The target is diadenosine tetraphosphate (Ap4A) hydrolase from Actinomycetes. The binding site is formed mainly by loops and helices, and combines a nonpolar patch with neighboring charged side chains and accessible backbone groups. The binder is a 72-residue helical minibinder.

Target sequence: MTIFTKIIAGEIPGRFAWADDSVVAFADVEPHNHGHMLVVPREPYDKFTDIPDELAAHLFLVAKRIGNAQIAAFEENRAMLVIAGLGVPHTHLHVFPSEDEKLISFQSAQKNVDGAELDANTEKIRAALIAQGWGEFVPADMHSLS

Starting binder sequence: QNSSWRTAFYKTPEGAQLVTYLQEAFQRPTDETLEKIREGIEKAREAGDTEAAEKAEKLLKELEEMLKELQQ

The predicted pose of the binder on its target:
């Protein structure tokens, strides 16, 4: 059991942009840049190299779709993808819009970001996903899966 | 019965901030973050949202135990 399994189960509230049968995406509370999402398997595999091939491919596909939504929502030309996994023993793909390579560093993580700003940035991504045709995967309630 | 996090309180700026503090604390509990959660719970009670307050208070007790273990 990890913090992410608590968020997915609704024990801790989240800011969700995507949910399907095997993968969810929700806002990082210490973003490297606005709109930073964590793309996470529902099953709590520790290392990304532990994940079955089909799920690993699907995680990447969802991360790509989140990145496209970030590019549209924030008028950026790029999204970045980072997998580290030392902070929480549950695979999570960091996806955030950026054209600045320095933002890859975890020392770039912003602290004490306003919760209303995190809500607003997540809503922009949710709206972009809907506009791009992925509305069936955008949870009706931002703060919990239903 | 499980309650959702869909109460009206979590749509306010105060509730949005409590969401952030709960996630932050479960990742790295600190005395400061737990105090912010206590403040958020009080605001939920003042707004009359006892469901939000009770759910957050249950989590706070878990976080208090986590912090105690980290400080040993």
């Amino acid at each position: 059991m990890t913090i992410f399994t608590k968020i997915i189960a609704g024990e801790i509230p989240g800011r969700f942009a995507w949910a399907d049968d095997s993968v969810v995406a929700f806002a990082d509370v210490e973003p490297h840049n606005h709109g930073h999402m964590l793309v996470v398997p529902r099953e709590p595999y520790d290392k990304f190299t532990d994940i079955p091939d089909e799920l690993a491919a699907h995680l990447f596909l969802v991360a790509k779709r989140i990145g496209n939504a970030q590019i549209a929502a924030f008028e950026e030309n790029r999204a970045m993808l980072v997998i580290a996994g030392l902070g929480v023993p549950h695979t999570h793909l960091h996806v955030f819009p950026s054209e600045d390579e320095k933002l890859i560093s975890f020392q770039s993580a912003q602290k004490n970001v306003d919760g209303a700003e995190l809500d607003a940035n997540t809503e922009k991504i949710r709206a972009a996903l809907i506009a791009q045709g992925w509305g069936e995967f955008v949870p009706a309630d931002m703060h919990s899966l239903s | 019965q499980n309650s959702s996090w869909r109460t009206a309180f979590y749509k306010t700026p105060e509730g949005a901030q409590l969401v952030t503090y709960l996630q932050e604390a479960f990742q790295r509990p600190t005395d400061e973050t737990l105090e912010k959660i206590r403040e958020g719970i009080e605001k939920a009670r003042e707004a009359g949202d006892t469901e939000a307050a009770e759910k957050a208070e249950k989590l706070l007790k878990e976080l208090e135990e986590m912090l105690k273990e980290l400080q040993q």

All structures and binding effects described here are computed, and none is measured experimentally.

In the starting model, binder helix 1 lies across the target's Ile3, Ile7, Ile12, Pro13 and Val29 and hydrogen-bonds to its Arg15. The binder's N-terminal loop and helix 3 add further contacts. Each candidate is made from the best design so far, the incumbent, and compared with it.

## Candidate 1: position 71

The predicted consequence of mutating glutamine 71 to arginine is much weaker binding. Binder Gln71, near the end of helix 3, has no persistent contact with the target, and the mutant cannot be placed reliably on the site. The contacts do not explain this loss. The starting design remains the incumbent.

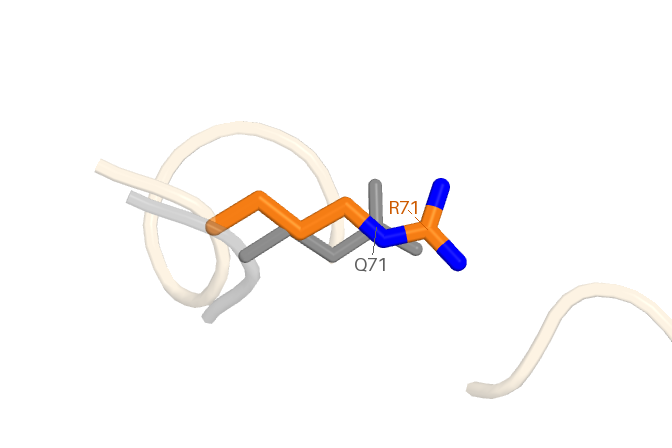
Glutamine 71 (old side chain, gray) to arginine (new, orange), laid onto the earlier pose, with no target residue (otherwise blue) near enough to draw. Each close-up shows one of several predicted models, with close polar atoms joined by dashes; the text counts only contacts that most of the models share.

## Candidate 2: position 26

As a result of changing phenylalanine 26 to tyrosine, a large amount of predicted affinity is gained. Either ring, projecting from binder helix 1, rests against the target's Ile3, Lys6 and Ile12. The added hydroxyl may suit a spot where nonpolar surface meets a lysine and solvent, but no new hydrogen bond appears, and the size of the gain is unexplained. This candidate becomes the incumbent.

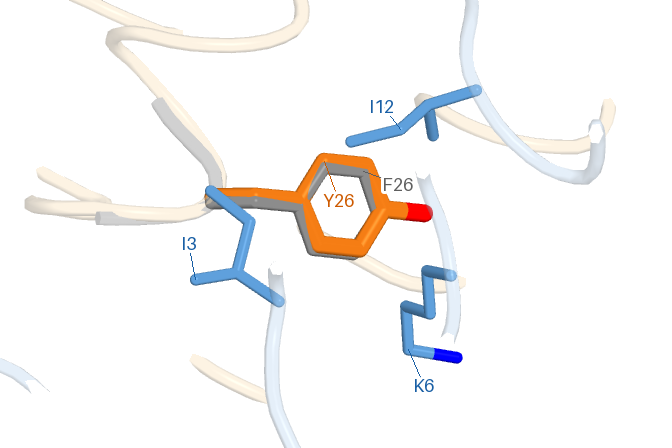
Phenylalanine 26 to tyrosine, with target Ile3, Lys6 and Ile12.

## Candidate 3: positions 22 and 26

Relative to the incumbent, leucine 22 to isoleucine together with tyrosine 26 to phenylalanine strengthens the modelled association. In binder helix 1, Leu22 meets only the target's Pro13, whereas Ile22 also reaches its Ile12. The restored Phe26 keeps the same partners as the tyrosine.

This candidate differs from the starting design only at position 22, so its advantage over that design belongs to isoleucine. Branching closer to the backbone probably fits this nonpolar surface better. Whether the return to phenylalanine itself helps is unknown. Ile22 and Phe26 are carried forward.

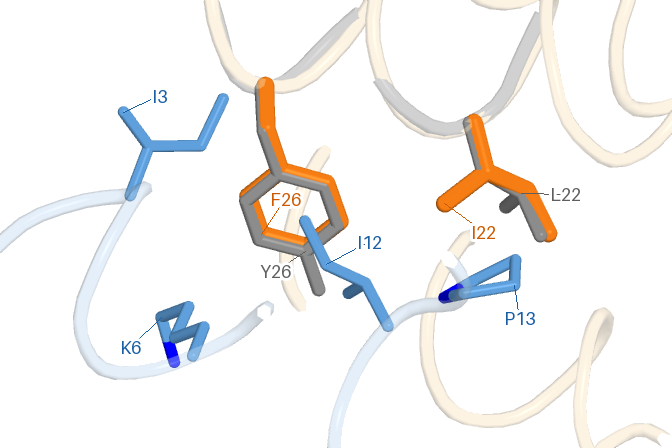
Leucine 22 to isoleucine and tyrosine 26 to phenylalanine, with target Ile3, Lys6, Ile12 and Pro13.

## Candidate 4: position 24

Mutating glutamate 24 to leucine has the computed consequence of greatly weakened binding. Glu24, in binder helix 1, lies close to the target's Glu30, so a neutral replacement could in principle relieve repulsion. Instead, the mutant has no well-defined bound arrangement. The glutamate may serve a purpose that its target contacts do not reveal, and it is retained.

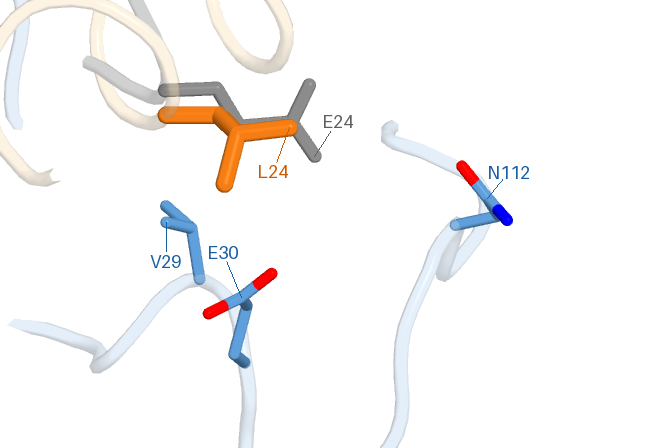
Glutamate 24 to leucine, with target Val29, Glu30 and Asn112.

## Candidate 5: position 27

With the mutation of glutamine 27 to alanine, predicted affinity is gained. Gln27 of binder helix 1 only grazes the target's Ile3, Val29 and Glu30, and alanine keeps just the marginal contact with Ile3. Alanine favors helices, and it plausibly helps by replacing a flexible polar group that occupies space without making a firm interaction. The new incumbent carries Ile22 and Ala27.

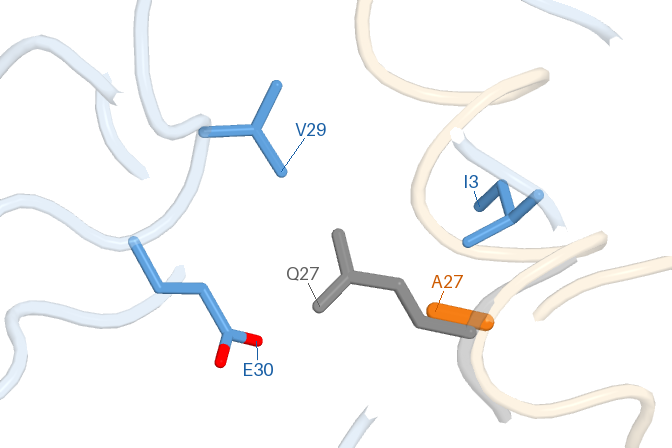
Glutamine 27 to alanine, with target Ile3, Val29 and Glu30.

## Candidate 6: position 49

Compared with the incumbent, aspartate 49 to alanine sharply weakens the predicted association. Asp49 sits in a binder loop and does not consistently touch the target, yet the mutant's placement is uncertain. Aspartate often stabilizes turns and helix starts, so an effect on the binder's own fold is possible, though not demonstrated. Asp49 stays.

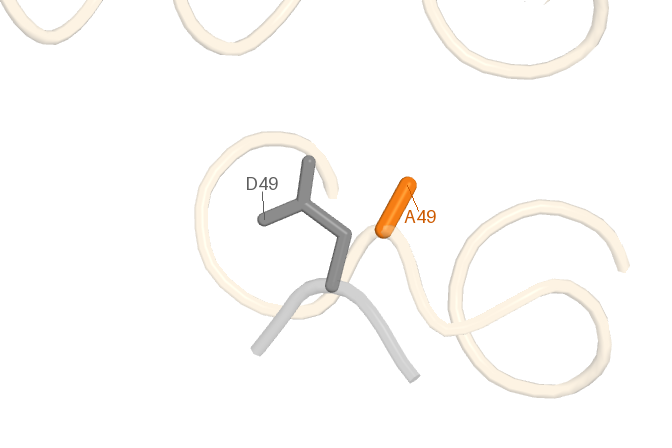
Aspartate 49 to alanine, laid onto the earlier pose, with no target residue near enough to draw.

## Candidate 7: position 24

The consequence of glutamate 24 to leucine, now in the presence of Ala27, is much weaker predicted binding. This time the complex can be interpreted: binder Leu24 lies against the target's Val29 and Glu30, and the like-charge pairing is gone.

Elsewhere, binder Tyr10 gains contact with target His143 while binder Val19 loses it. Binder Trp5 leaves target Ile12, and the hydrogen bond from binder Lys36 to target Asn112 disappears. The local packing seems to come at the expense of the wider interface, and the mutation is discarded.

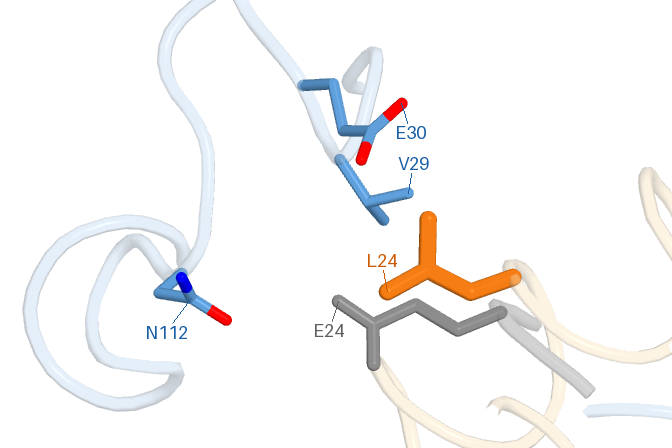
Glutamate 24 to leucine, shown with Val29, Glu30 and Asn112 of the target.

## Candidate 8: position 59

As a result of mutating leucine 59 to proline, much of the computed affinity is lost. Leu59 extends from binder helix 3 onto the target's Ile12, whereas the proline variant yields no dependable complex. Proline lacks the backbone NH needed for helical hydrogen bonding, so it probably distorts the helix as well as removing a nonpolar contact. The incumbent stands.

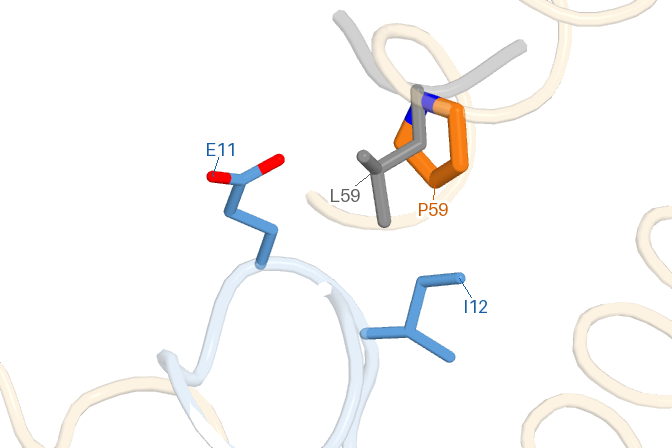
Leucine 59 to proline, with target Glu11 and Ile12.

## Candidate 9: position 5

Relative to the incumbent, tryptophan 5 to tyrosine greatly weakens the modelled association. Trp5, in the binder's N-terminal loop, hydrogen-bonds to the backbone of target Gly10 and covers the adjacent Ile12 and Pro13. Tyrosine holds no lasting contact at all.

Binder Phe9 now meets target Pro13, and binder Tyr10 hydrogen-bonds to target Asp119 and His143. However, the binder's Arg6, Val19 and Leu59 lose their packing against the target's Asp141, His143 and Ile12, respectively. The indole, which combines a broad face with a hydrogen-bond donor, appears to anchor the loop. Trp5 is kept.

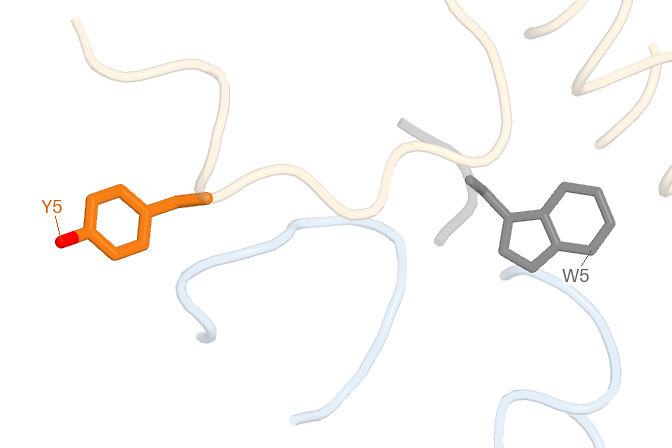
Tryptophan 5 to tyrosine, with the old binder laid onto the new pose and no target residue near enough to draw.

## Candidate 10: positions 7 and 59

The expected consequence of threonine 7 to serine combined with leucine 59 to proline is far weaker binding. Binder Thr7 is a loop residue without a stable target partner, while Leu59 contacts the target's Ile12. The double mutant has no reliable binding mode. Proline alone already causes a large loss, so the effect of serine cannot be judged. Neither mutation is adopted.

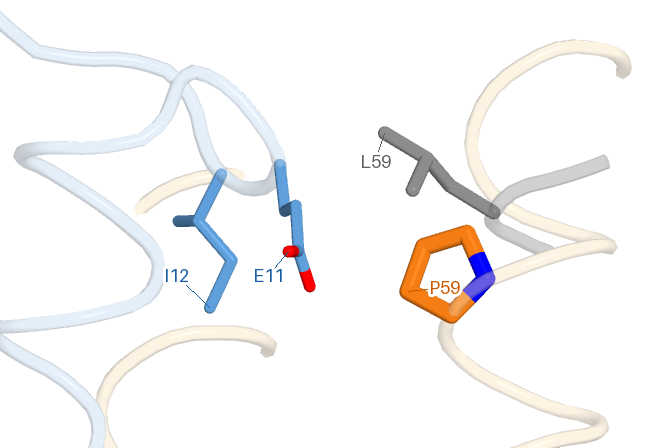
Leucine 59 to proline, one of the paired mutations, with target Glu11 and Ile12.

## Candidate 11: position 24

On changing glutamate 24 to serine, predicted affinity falls steeply. Serine removes the negative charge beside the target's Glu30 while remaining polar, but the binder can no longer be positioned with confidence. Its low helix propensity may contribute, although that would not account for the loss with leucine, a good helix former. Glu24 remains.

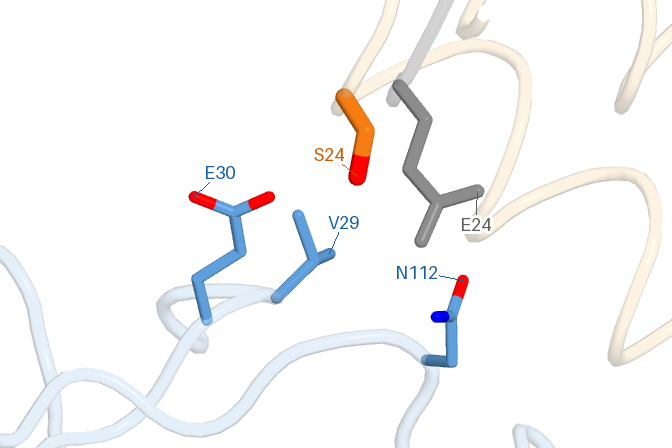
Glutamate 24 to serine, with target Val29, Glu30 and Asn112.

## Candidate 12: position 26

Against the incumbent, phenylalanine 26 to tryptophan weakens the computed association. The larger ring still sits on the target's Ile3, Lys6 and Ile12. However, the salt bridge from binder Glu62 to target Lys6 is lost, as is the hydrogen bond from binder Lys36 to target Asn112. The patch seems sized for the single ring of phenylalanine or tyrosine, with extra bulk disturbing polar contacts elsewhere. Phe26 is retained.

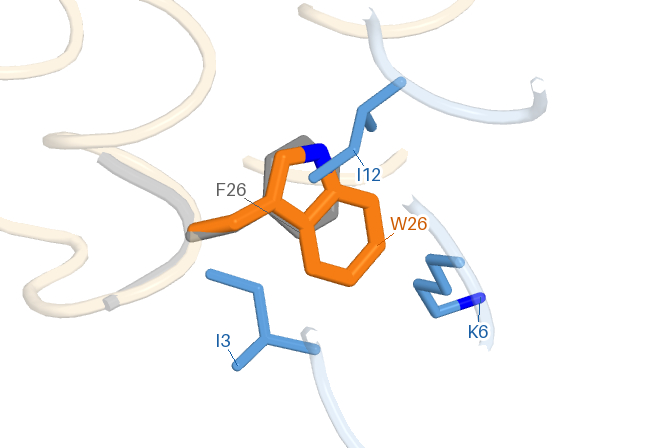
Phenylalanine 26 to tryptophan, with target Ile3, Lys6 and Ile12.

## Candidate 13: positions 59 and 66

Pairing leucine 59 to proline with methionine 66 to glutamate results in much weaker predicted binding. Both positions lie in binder helix 3, where Leu59 touches the target's Ile12 and Met66 has no regular target contact. No trustworthy complex emerges. The proline is a likely sufficient cause, leaving the role of glutamate unresolved. Both mutations are dropped.

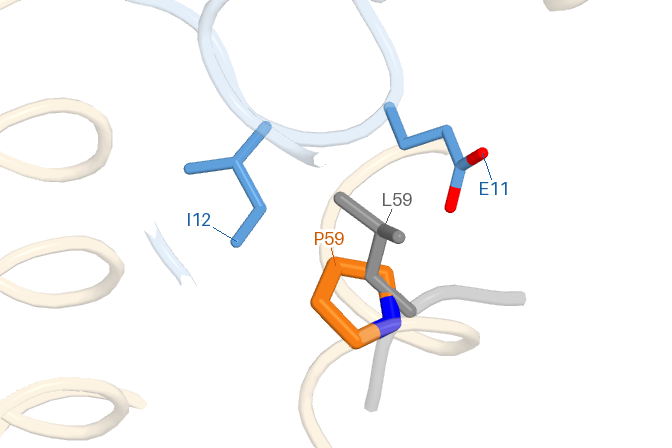
Leucine 59 to proline in this double mutant, with target Glu11 and Ile12.

## Candidate 14: position 20

As a result of mutating threonine 20 to isoleucine, a great deal of modelled affinity is lost. Thr20, in binder helix 1, hydrogen-bonds to the target's Arg15 and rests against its Val29. Isoleucine is similarly branched but is larger and has no hydroxyl, and the mutant's position on the target is poorly defined. This suggests that the spot calls for a compact hydrogen-bonding group. Thr20 stays.

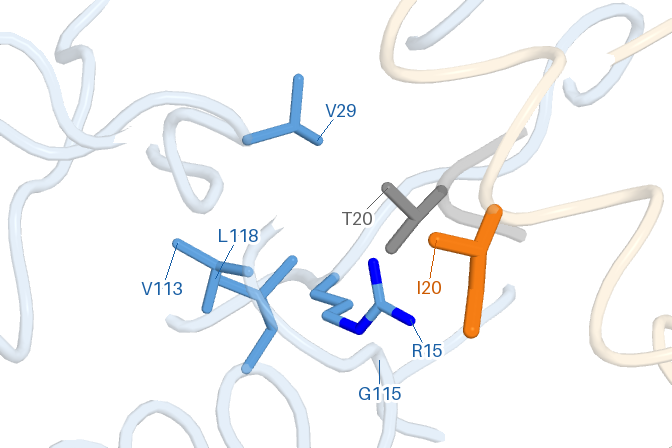
Threonine 20 to isoleucine, with target Arg15, Val29, Val113, Gly115 and Leu118.

## Candidate 15: position 6

Relative to the incumbent, arginine 6 to isoleucine severely weakens the predicted association. Arg6, in the binder's N-terminal loop, lies against the target's Asp141 and forms a salt bridge with it. Isoleucine instead contacts target Gly10 and Pro13, and binder Val19 loses target His143. The new packing apparently cannot replace a charged link to the target's C-terminal loop. The incumbent is unchanged.

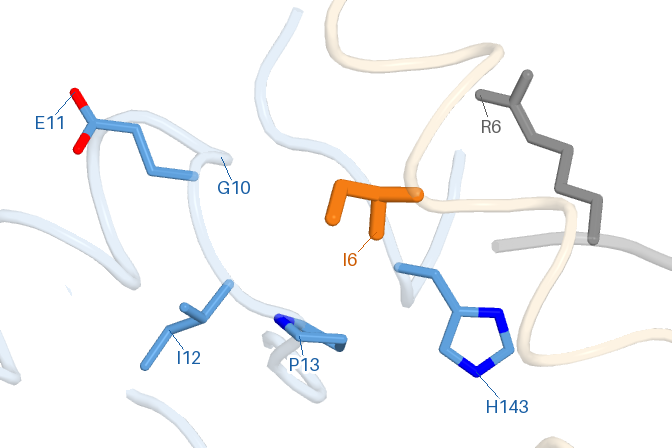
Arginine 6 to isoleucine, with the old binder laid onto the new pose, beside target Gly10, Glu11, Ile12, Pro13 and His143.

## Candidate 16: position 24

The computed consequence of glutamate 24 to aspartate is much weaker binding. The shorter side chain leaves a negative charge near the target's Glu30, so the contacts offer no explanation. Taken with leucine and serine, the result suggests that glutamate's combination of length, charge and helix preference matters more than any one of these properties. Glu24 is kept.

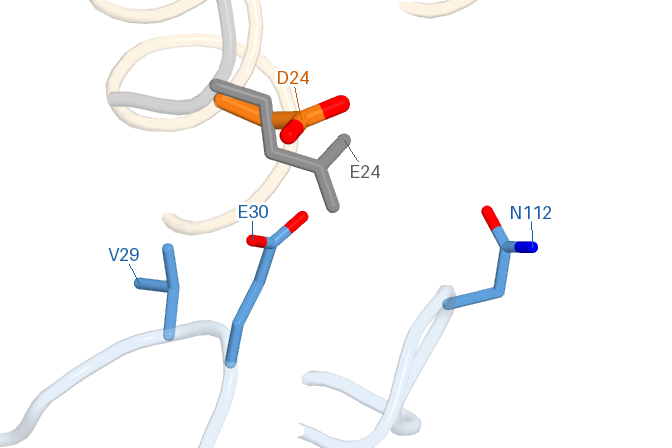
Glutamate 24 to aspartate, with target Val29, Glu30 and Asn112.

## Candidate 17: position 27

With the change of alanine 27 to tyrosine, a large loss of affinity is predicted. Binder Ala27 only brushes the target's Ile3, and the tyrosine variant finds no convincing placement. Alanine outperforms both glutamine and tyrosine here, which is consistent with limited room at this end of helix 1. Ala27 remains.

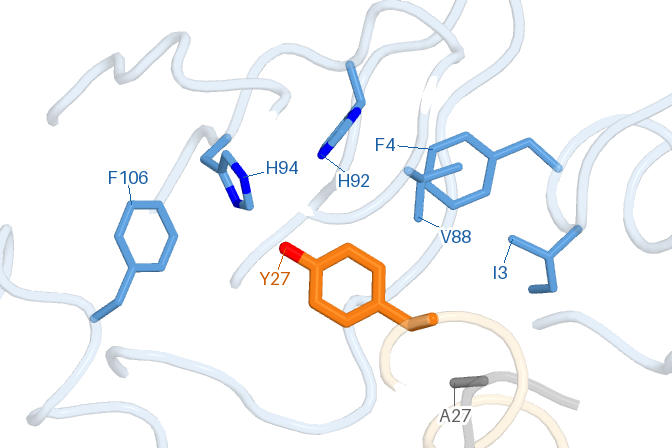
Alanine 27 to tyrosine, with target Ile3, Phe4, Val88, His92, His94 and Phe106.

## Candidate 18: position 16

Compared with the incumbent, alanine 16 to glycine greatly weakens the modelled association. Ala16, in binder helix 1, contacts the target's Gly115 and hydrogen-bonds through its backbone to target Arg15. The glycine variant has no clear bound orientation. Glycine could make the same backbone bond, so the missing methyl group and a more flexible helix are the likelier causes. The mutation is not kept.

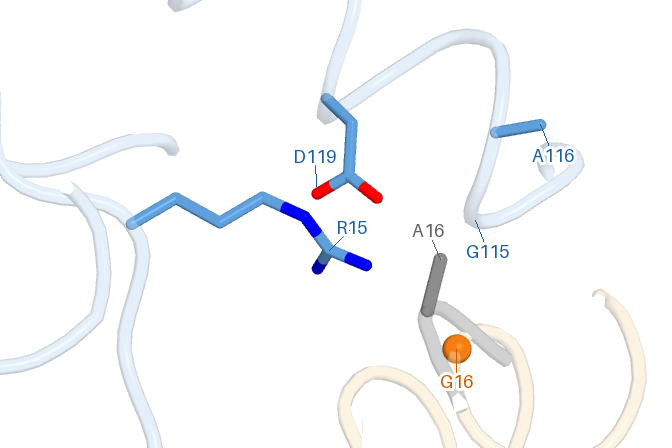
Alanine 16 to glycine, with target Arg15, Gly115, Ala116 and Asp119.

## Best design

Candidate 5 is the best design overall. It differs from the start by leucine 22 to isoleucine and glutamine 27 to alanine. Its predicted binding is far stronger than that of the starting design, and its interface is modelled with confidence.

Final binder sequence: QNSSWRTAFYKTPEGAQLVTYIQEAFARPTDETLEKIREGIEKAREAGDTEAAEKAEKLLKELEEMLKELQQ

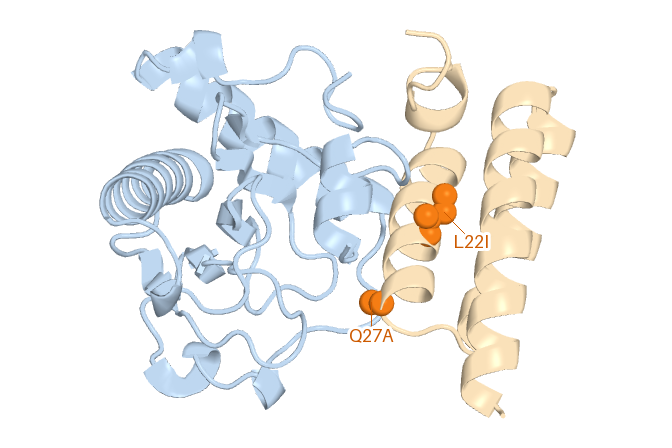
The final complex, with the target in pale blue, the binder in pale orange and the mutated side chains, Ile22 and Ala27, as orange spheres.

## What the target wants from a binder

The predictions favor a helix that fits closely over the target's nonpolar patch. On the binder, this means isoleucine at 22, a single aromatic ring at 26 and a small residue at 27, supported by Val19, Gln23 and Leu59. Tyrosine at 26 is strongly favored alongside Leu22 but is untested with Ile22.

Around this core, the models favor keeping binder Trp5 against target Gly10, Ile12 and Pro13, binder Arg6 paired with target Asp141, and binder Ala16 and Thr20 bonded to target Arg15. The binder's Gln17, Lys36 and Glu62 add polar links to the target's Gly115, Asn112 and Lys6, respectively, although none is tested directly. Glutamate is preferred at binder position 24 despite the like charge nearby.

The predictions disfavor tryptophan at 26, bulk at 27, glycine at 16, proline at 59, tyrosine at 5, and isoleucine in place of the polar residues at 6 and 20. They also argue for caution away from the interface, since mutations at binder positions 49 and 71 carry large predicted losses.